# Design review: an antibody Fv against an HTH cro/C1-type domain

The target was a bacterial HTH cro/C1-type domain-containing protein.

Target sequence: MLFRRIRDLREDKDLNQSAIAGYLGIDQSTYSGYELGKVNVPIEALMKLADFHAVSLDYLTGRTNVKQAYPKE

Starting Fv, with heavy and light chains each numbered sequentially: VH: EVQLVQSGAEVKKPGESLKISCKGSGYTSTLYYIGWVRQMPGKGLEWMGDIFLYNSRITYSEKFKVQVTISADKSISTAYLQWSSLKASDTAMYYCARNDTPIKDFSAGTLVYWGQGTLVTVSS VL: DIVMTQTPLSLSVTPGQPASISCRSSQSLVDDDGESNLHWYLQKPGQSPQLLIYKVSNRLSGVPDRFSGSGSGTDFTLKISRVEAEDVGVYYCSQYRNNLTTFGQGTKVEIK

Computed backbone of the complex, before any changes:
Amino acid sequence: MLFRRIRDLREDKDLNQSAIAGYLGIDQSTYSGYELGKVNVPIEALMKLADFHAVSLDYLTGRTNVKQAYPKE
Amino acid sequence: EVQLVQSGAEVKKPGESLKISCKGSGYTSTLYYIGWVRQMPGKGLEWMGDIFLYNSRITYSEKFKVQVTISADKSISTAYLQWSSLKASDTAMYYCARNDTPIKDFSAGTLVYWGQGTLVTVSS
Amino acid sequence: DIVMTQTPLSLSVTPGQPASISCRSSQSLVDDDGESNLHWYLQKPGQSPQLLIYKVSNRLSGVPDRFSGSGSGTDFTLKISRVEAEDVGVYYCSQYRNNLTTFGQGTKVEIK
Repeated sequence: MLFRRIRDLREDKDLNQSAIAGYLGIDQSTYSGYELGKVNVPIEALMKLADFHAVSLDYLTGRTNVKQAYPKE
Repeated sequence: EVQLVQSGAEVKKPGESLKISCKGSGYTSTLYYIGWVRQMPGKGLEWMGDIFLYNSRITYSEKFKVQVTISADKSISTAYLQWSSLKASDTAMYYCARNDTPIKDFSAGTLVYWGQGTLVTVSS
Repeated sequence: DIVMTQTPLSLSVTPGQPASISCRSSQSLVDDDGESNLHWYLQKPGQSPQLLIYKVSNRLSGVPDRFSGSGSGTDFTLKISRVEAEDVGVYYCSQYRNNLTTFGQGTKVEIK
């Protein structure tokens, strides 16, 4: 499954893939696989990416155009 | 401009401790690796390990993991290579290198920026 | 650990003639994204190493087009179409997988 915003948000920050892979604690080629849709993204990695980019999971996965996370209860 | 500046040459005796440094500049983030590479006199390059400055996550080459300690102080963008007890066989040139890059076409493990090297001489 | 084996270990070349350096890995370098992180460096006499080619065949900006890389899987080649005096030094291949880098032994290129 391809989550286009994962790449878009990284490129918007002028960060290389190894920077994000290092943040996630994974191999850079695995992260590259996430961006290309060649490797399934674990939910934990999506949550960390949402935290890193300061966006909602729904925004990151393309379910909304609203960046802000929903309020917690 | 990204630069890596290493501490100066060292002359030591067997059994002494040593900590050498590699300071990065020209980049505002700590989201990068600094790796260490040994070159013994007349020999090839040996990757020793690296550290991700942001969180100090270390990867060691199996050969070196019990011989040296890699550390960092991200507040000053500096990585360190450290011996608790030097041996004559530790005589070598030690390079630091950045294993990621602002190159548009990223690839893992590319060492684009290299320090000038720190010559360590261990002799009785 | 992945072992990188270079051949030849030494190469003496007449100026203007081609040179070819082989690098073989003990395991396939095809990674999760379908790419191979196989890189080539040159260390000129008295200098720090410098990156020439990354991901098998991509020249770093400023590297002359007489340098080319090729290969796949476990077998890789660096070619210099016409060796010049400034190409003298030791060439290293490297690989990167699972946050580990290993270098080949190096190939010394000299002008005869």

Every structure and outcome here was computed, not measured in an assay.

## CDR-H1 and CDR-L1

The first design carried heavy Tyr33Gln, replacing a CDR-H1 ring that grazed target Ser18 and Gly22. With this mutation in place, the binder was predicted to fall far short of its parent, the starting Fv. It could not be placed reliably on the target, so no new contacts could be read. The ring may have supported the interface more than its sparse contacts implied.

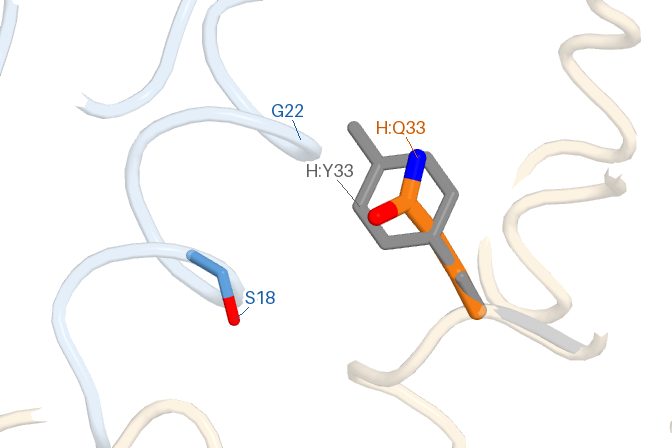
Heavy Tyr33Gln laid onto the parent's pose near target Ser18 and Gly22, with the old side chain gray, the new one orange and target residues blue. The close-ups each come from a single predicted structure, whose polar contacts are dashed; only those that persist from model to model count as bonds in the text.

Light Asn37Gln lengthened a CDR-L1 amide that lay just within reach of target Gln28 and Ser29. The variant behaved in the predictions as the parent's equal and was not kept. The glutamine held no consistent contact. Light Asp31 and Asp32 lost hydrogen bonds to target Ser29 and Thr30, while heavy Thr101 gained packing on target Ala19 and heavy Ile103 a backbone hydrogen bond to target Asn16. These shifts may have cancelled out.

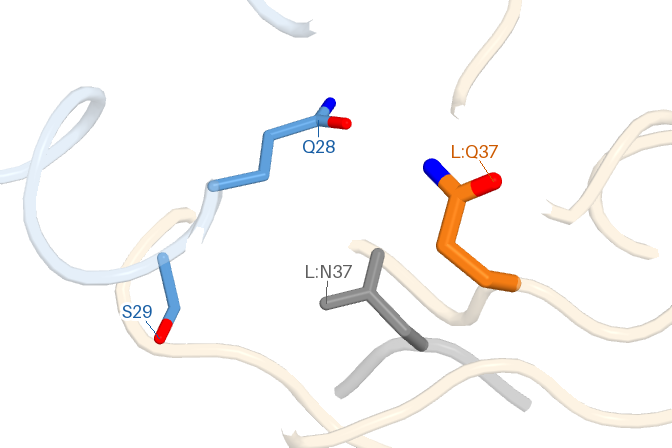
Light Asn37Gln beside target Gln28 and Ser29.

Heavy Leu31Asp put a carboxylate where a CDR-H1 leucine had rested against target Leu15, Ala19 and Phe52. Introducing it brought a steep decline in predicted binding. No dependable arrangement of the complex emerged, probably because this hydrophobic patch offered nothing to repay stripping water from a charge.

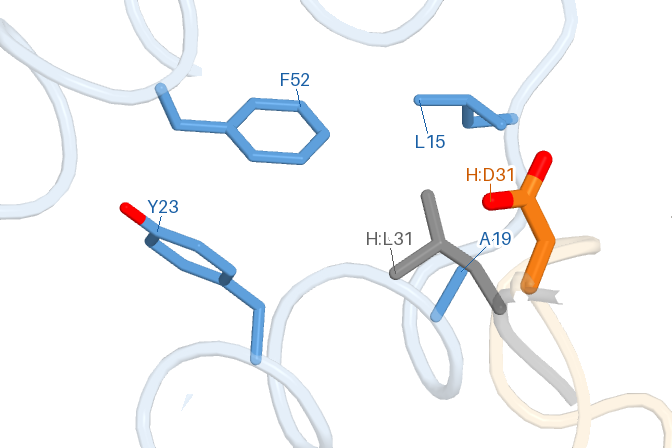
Heavy Leu31Asp laid onto the parent's pose, with target Leu15, Ala19, Tyr23 and Phe52.

## CDR-H3 and CDR-H2

Heavy Pro102Glu replaced a CDR-H3 proline that had no lasting contact with the target. Evaluating it suggested better predicted binding, and this design became the parent. The glutamate only brushed target Asp14 and Asn16, but heavy Ile103 and Phe106 gained backbone hydrogen bonds to target Asn16, and heavy Thr101 settled against target Ala19. Meanwhile, light Asp31 lost its hold on target Ser29, and light Asp32 its hydrogen bond to target Thr30. Since glutamate would not attract an aspartate, the benefit more likely came from lifting proline's backbone constraint and letting the loop fit around target Asn16.

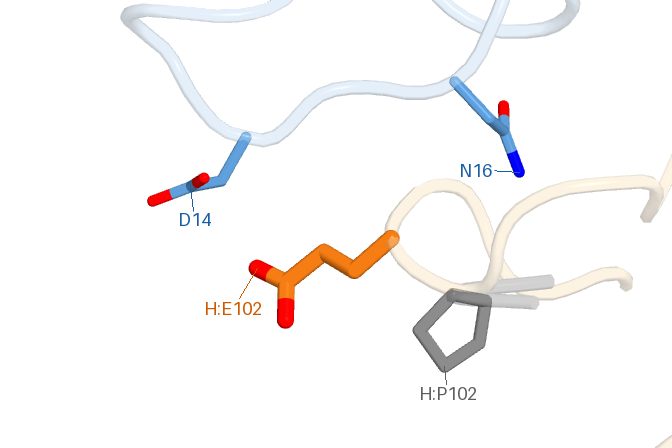
Heavy Pro102Glu with target Asp14 and Asn16.

Heavy Phe52Trp enlarged a CDR-H2 ring that lay against Ala19 and Gly22 on a target helix. With tryptophan there, the modelled binder appeared to underperform the parent. The indole kept both contacts and reached target Ser18, while heavy Ala108 gained packing and a backbone hydrogen bond with target Gln28. The added contacts did not explain the decline, though the larger ring may have fitted the helix less comfortably.

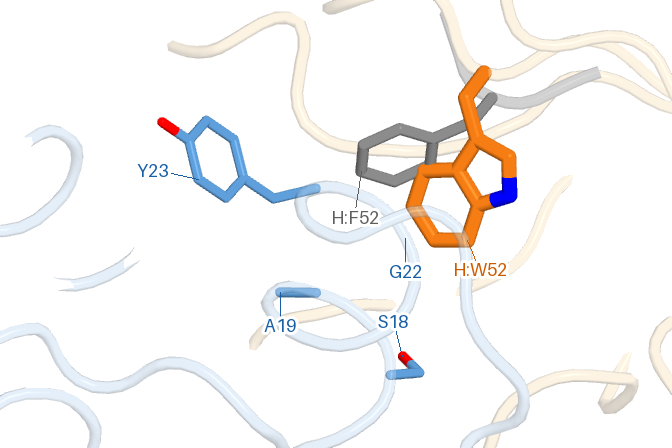
Heavy Phe52Trp against target Ser18, Ala19, Gly22 and Tyr23.

## CDR-L3 and CDR-L1

Light Asn98Leu changed a CDR-L3 residue that made a backbone hydrogen bond to target Asp27. The variant behaved computationally as a binder equivalent to the parent and was set aside. Leucine lost the bond and only skimmed that aspartate, suggesting that the bond had contributed little.

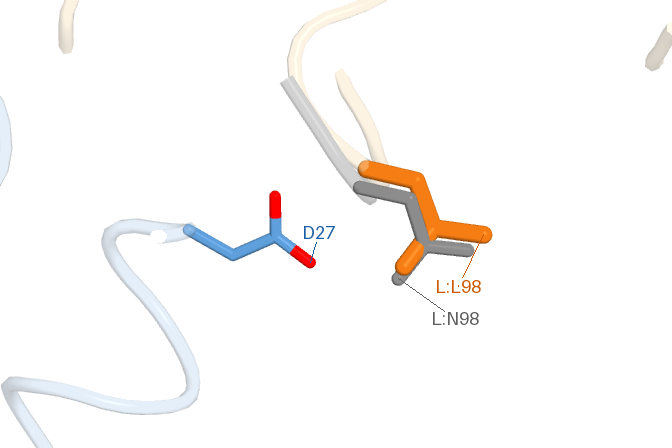
Light Asn98Leu next to target Asp27.

Light Asp32Leu removed a CDR-L1 charge that now made only glancing contact with target Ser29 and Lys38. Introducing it gave an improvement in predicted binding, and it was carried forward alongside heavy Pro102Glu. The leucine made a backbone hydrogen bond to target Lys38. A nonpolar side chain may have let the loop approach the target without the cost of dehydrating a carboxylate.

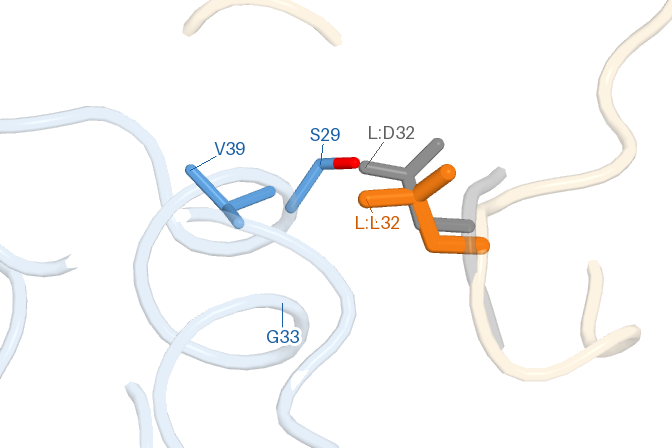
Light Asp32Leu near target Ser29, Gly33 and Val39.

Light Leu32His exchanged that leucine, with its backbone bond to target Lys38, for a polar ring. Assessing it suggested unchanged predicted binding, so leucine stayed. Histidine kept the bond and leaned on target Gly33 and Val39, while light Asp31 regained packing on target Ser29. The position seemed to accept side chains of similar bulk but different polarity.

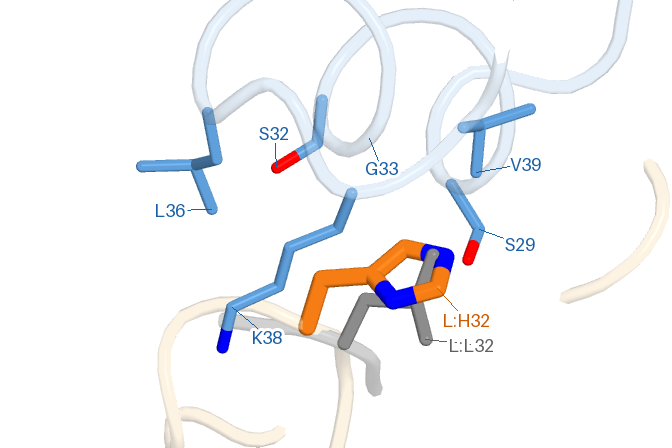
Light Leu32His among target Ser29, Ser32, Gly33, Leu36, Lys38 and Val39.

Light Asp33Glu extended the neighbouring acid, which had faint contact with target Ser32 and Leu36. With it in place, the binder was predicted to match the parent, which was retained. Glutamate formed a salt bridge with target Arg7, hydrogen bonded to target Gln17 and Ser32, and pressed against target Leu36. It also approached target Glu35, whose like charge may have offset those gains.

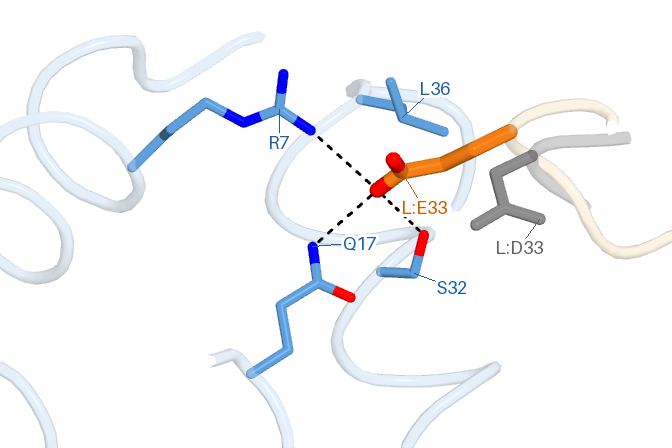
Light Asp33Glu with target Arg7, Gln17, Ser32 and Leu36.

## The heavy chain along target Asn16 to Gly22

Heavy Thr101Val swapped a hydroxyl for a methyl in a CDR-H3 residue that touched target Ala19 and shared a backbone-to-backbone hydrogen bond with target Asn16. The variant behaved like the parent in the predictions and was not adopted. Valine preserved both interactions, so the hydroxyl appeared dispensable when the branched shape remained.

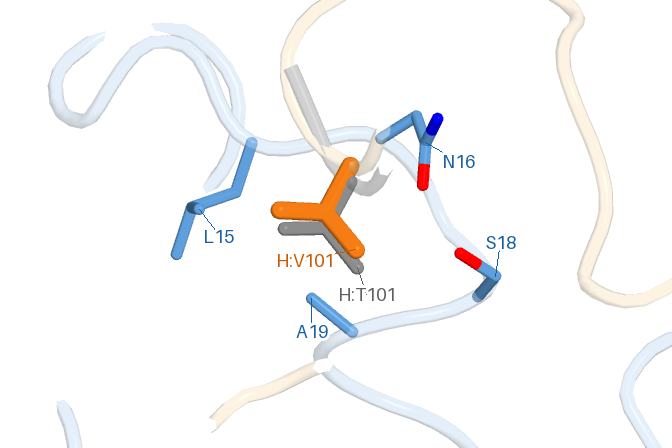
Heavy Thr101Val beside target Leu15, Asn16, Ser18 and Ala19.

Heavy Ile103Leu moved the side-chain branch of another CDR-H3 residue with a backbone hydrogen bond to target Asn16. Introducing it produced a decline in computed binding. The bond survived, leaving no explanation in the contacts. Isoleucine's branching next to the backbone may have helped to shape the loop.

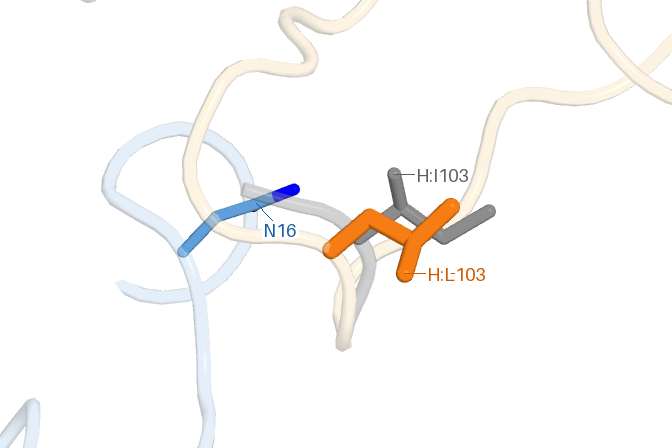
Heavy Ile103Leu near target Asn16.

Heavy Phe52Arg put a flexible, charged side chain in place of the CDR-H2 ring covering target Ala19 and Gly22. Its evaluation pointed to far poorer predicted binding, and no trustworthy placement on the target was found. Together with the tryptophan result, this suggested that these small helix residues suited a flat, nonpolar partner of phenylalanine's size.

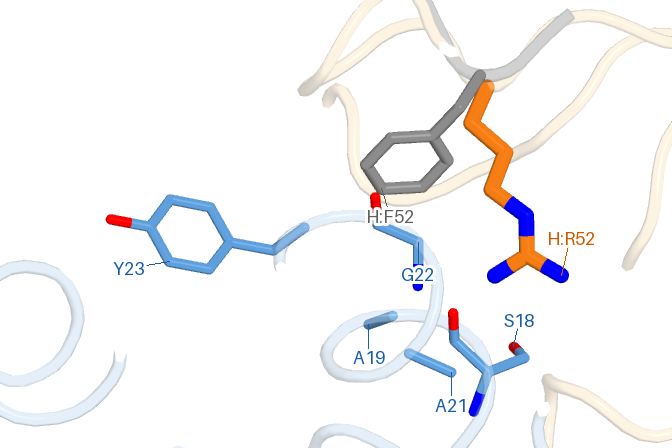
Heavy Phe52Arg laid onto the parent's pose, with target Ser18, Ala19, Ala21, Gly22 and Tyr23.

## The light chain along target Asp27 to Lys38

Light Leu32Ser shrank the CDR-L1 residue whose backbone bonded to target Lys38. With serine in place, the binder was predicted to underperform the parent. Serine kept that bond and added one to the backbone of target Ser29, so hydrogen bonding did not account for the ranking. The bulk shared by leucine and histidine probably mattered.

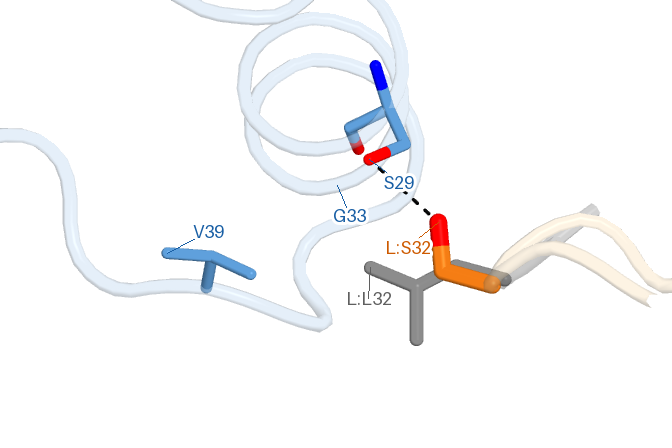
Light Leu32Ser with target Ser29, Gly33 and Val39.

Light Asn99Asp added a negative charge to a CDR-L3 residue resting on target Asp27. The modelled variant behaved as the parent's equal and was not taken forward. Aspartate kept the packing with no evident penalty for pairing like charges, perhaps because both remained exposed to water.

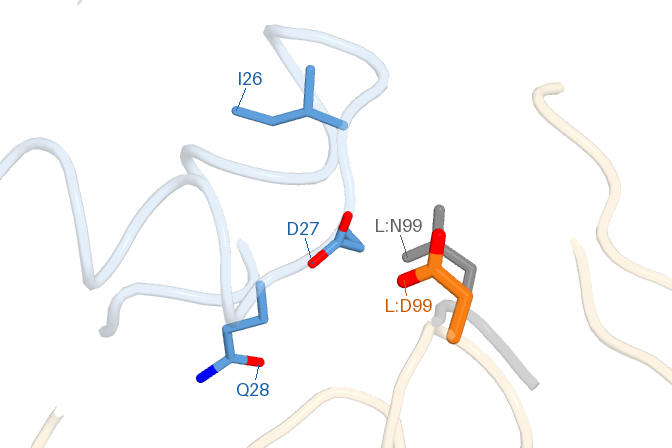
Light Asn99Asp beside target Ile26, Asp27 and Gln28.

Light Asp33Trp placed a large ring where the CDR-L1 aspartate had grazed target Ser32 and Leu36. Introducing it led to a drop in predicted binding. Tryptophan lay against both residues and hydrogen bonded to the serine, but light Leu32 lost its backbone bond to target Lys38. The ring may have pushed the loop out of position.

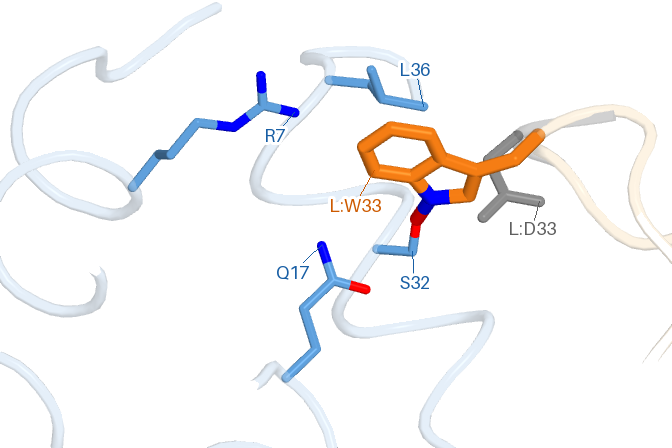
Light Asp33Trp with target Arg7, Gln17, Ser32 and Leu36.

## The whole interface

The best design was heavy Pro102Glu/light Asp32Leu. It was predicted to bind far better than the starting Fv, and its interface was modelled with confidence.

Its sequence: VH: EVQLVQSGAEVKKPGESLKISCKGSGYTSTLYYIGWVRQMPGKGLEWMGDIFLYNSRITYSEKFKVQVTISADKSISTAYLQWSSLKASDTAMYYCARNDTEIKDFSAGTLVYWGQGTLVTVSS VL: DIVMTQTPLSLSVTPGQPASISCRSSQSLVDLDGESNLHWYLQKPGQSPQLLIYKVSNRLSGVPDRFSGSGSGTDFTLKISRVEAEDVGVYYCSQYRNNLTTFGQGTKVEIK

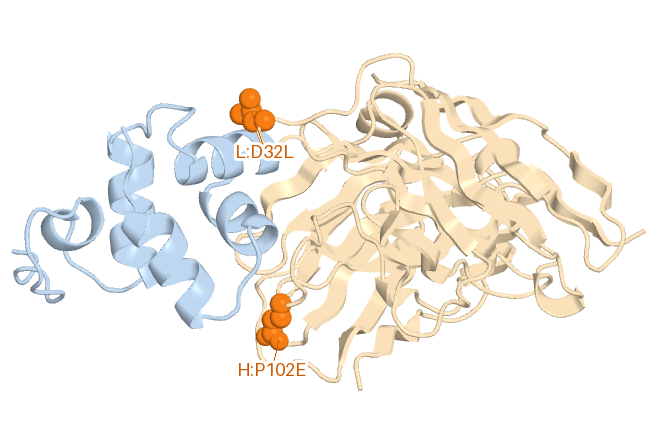
The whole final complex, with the target pale blue, the binder pale orange and the side chains that differ from the start as orange spheres.

The predictions favored a heavy chain that covered the target's surface around Ala19 and Gly22 with nonpolar and aromatic side chains. Heavy Leu31 met target Phe52, heavy Phe52 covered target Ala19 and Gly22, and heavy Tyr33 lay on target Ser18 while bonding to the backbone of target Gly22. CDR-H3 held target Asn16 through backbone hydrogen bonds from heavy Asp100, Thr101, Ile103 and Phe106. That loop did best with glutamate rather than proline at 102 and isoleucine rather than leucine at 103, while threonine or valine served at 101.

On the light chain, the predictions favored a fairly bulky residue at 32, leucine or histidine, with a backbone bond to target Lys38. Either acid suited light 33, and the mutations tried at light 37, 98 and 99 made little difference. The changes most to avoid were aspartate at heavy 31, glutamine at heavy 33 and arginine at heavy 52. The predictions also disfavored serine at light 32 and tryptophan at heavy 52 or light 33, even though each added contacts.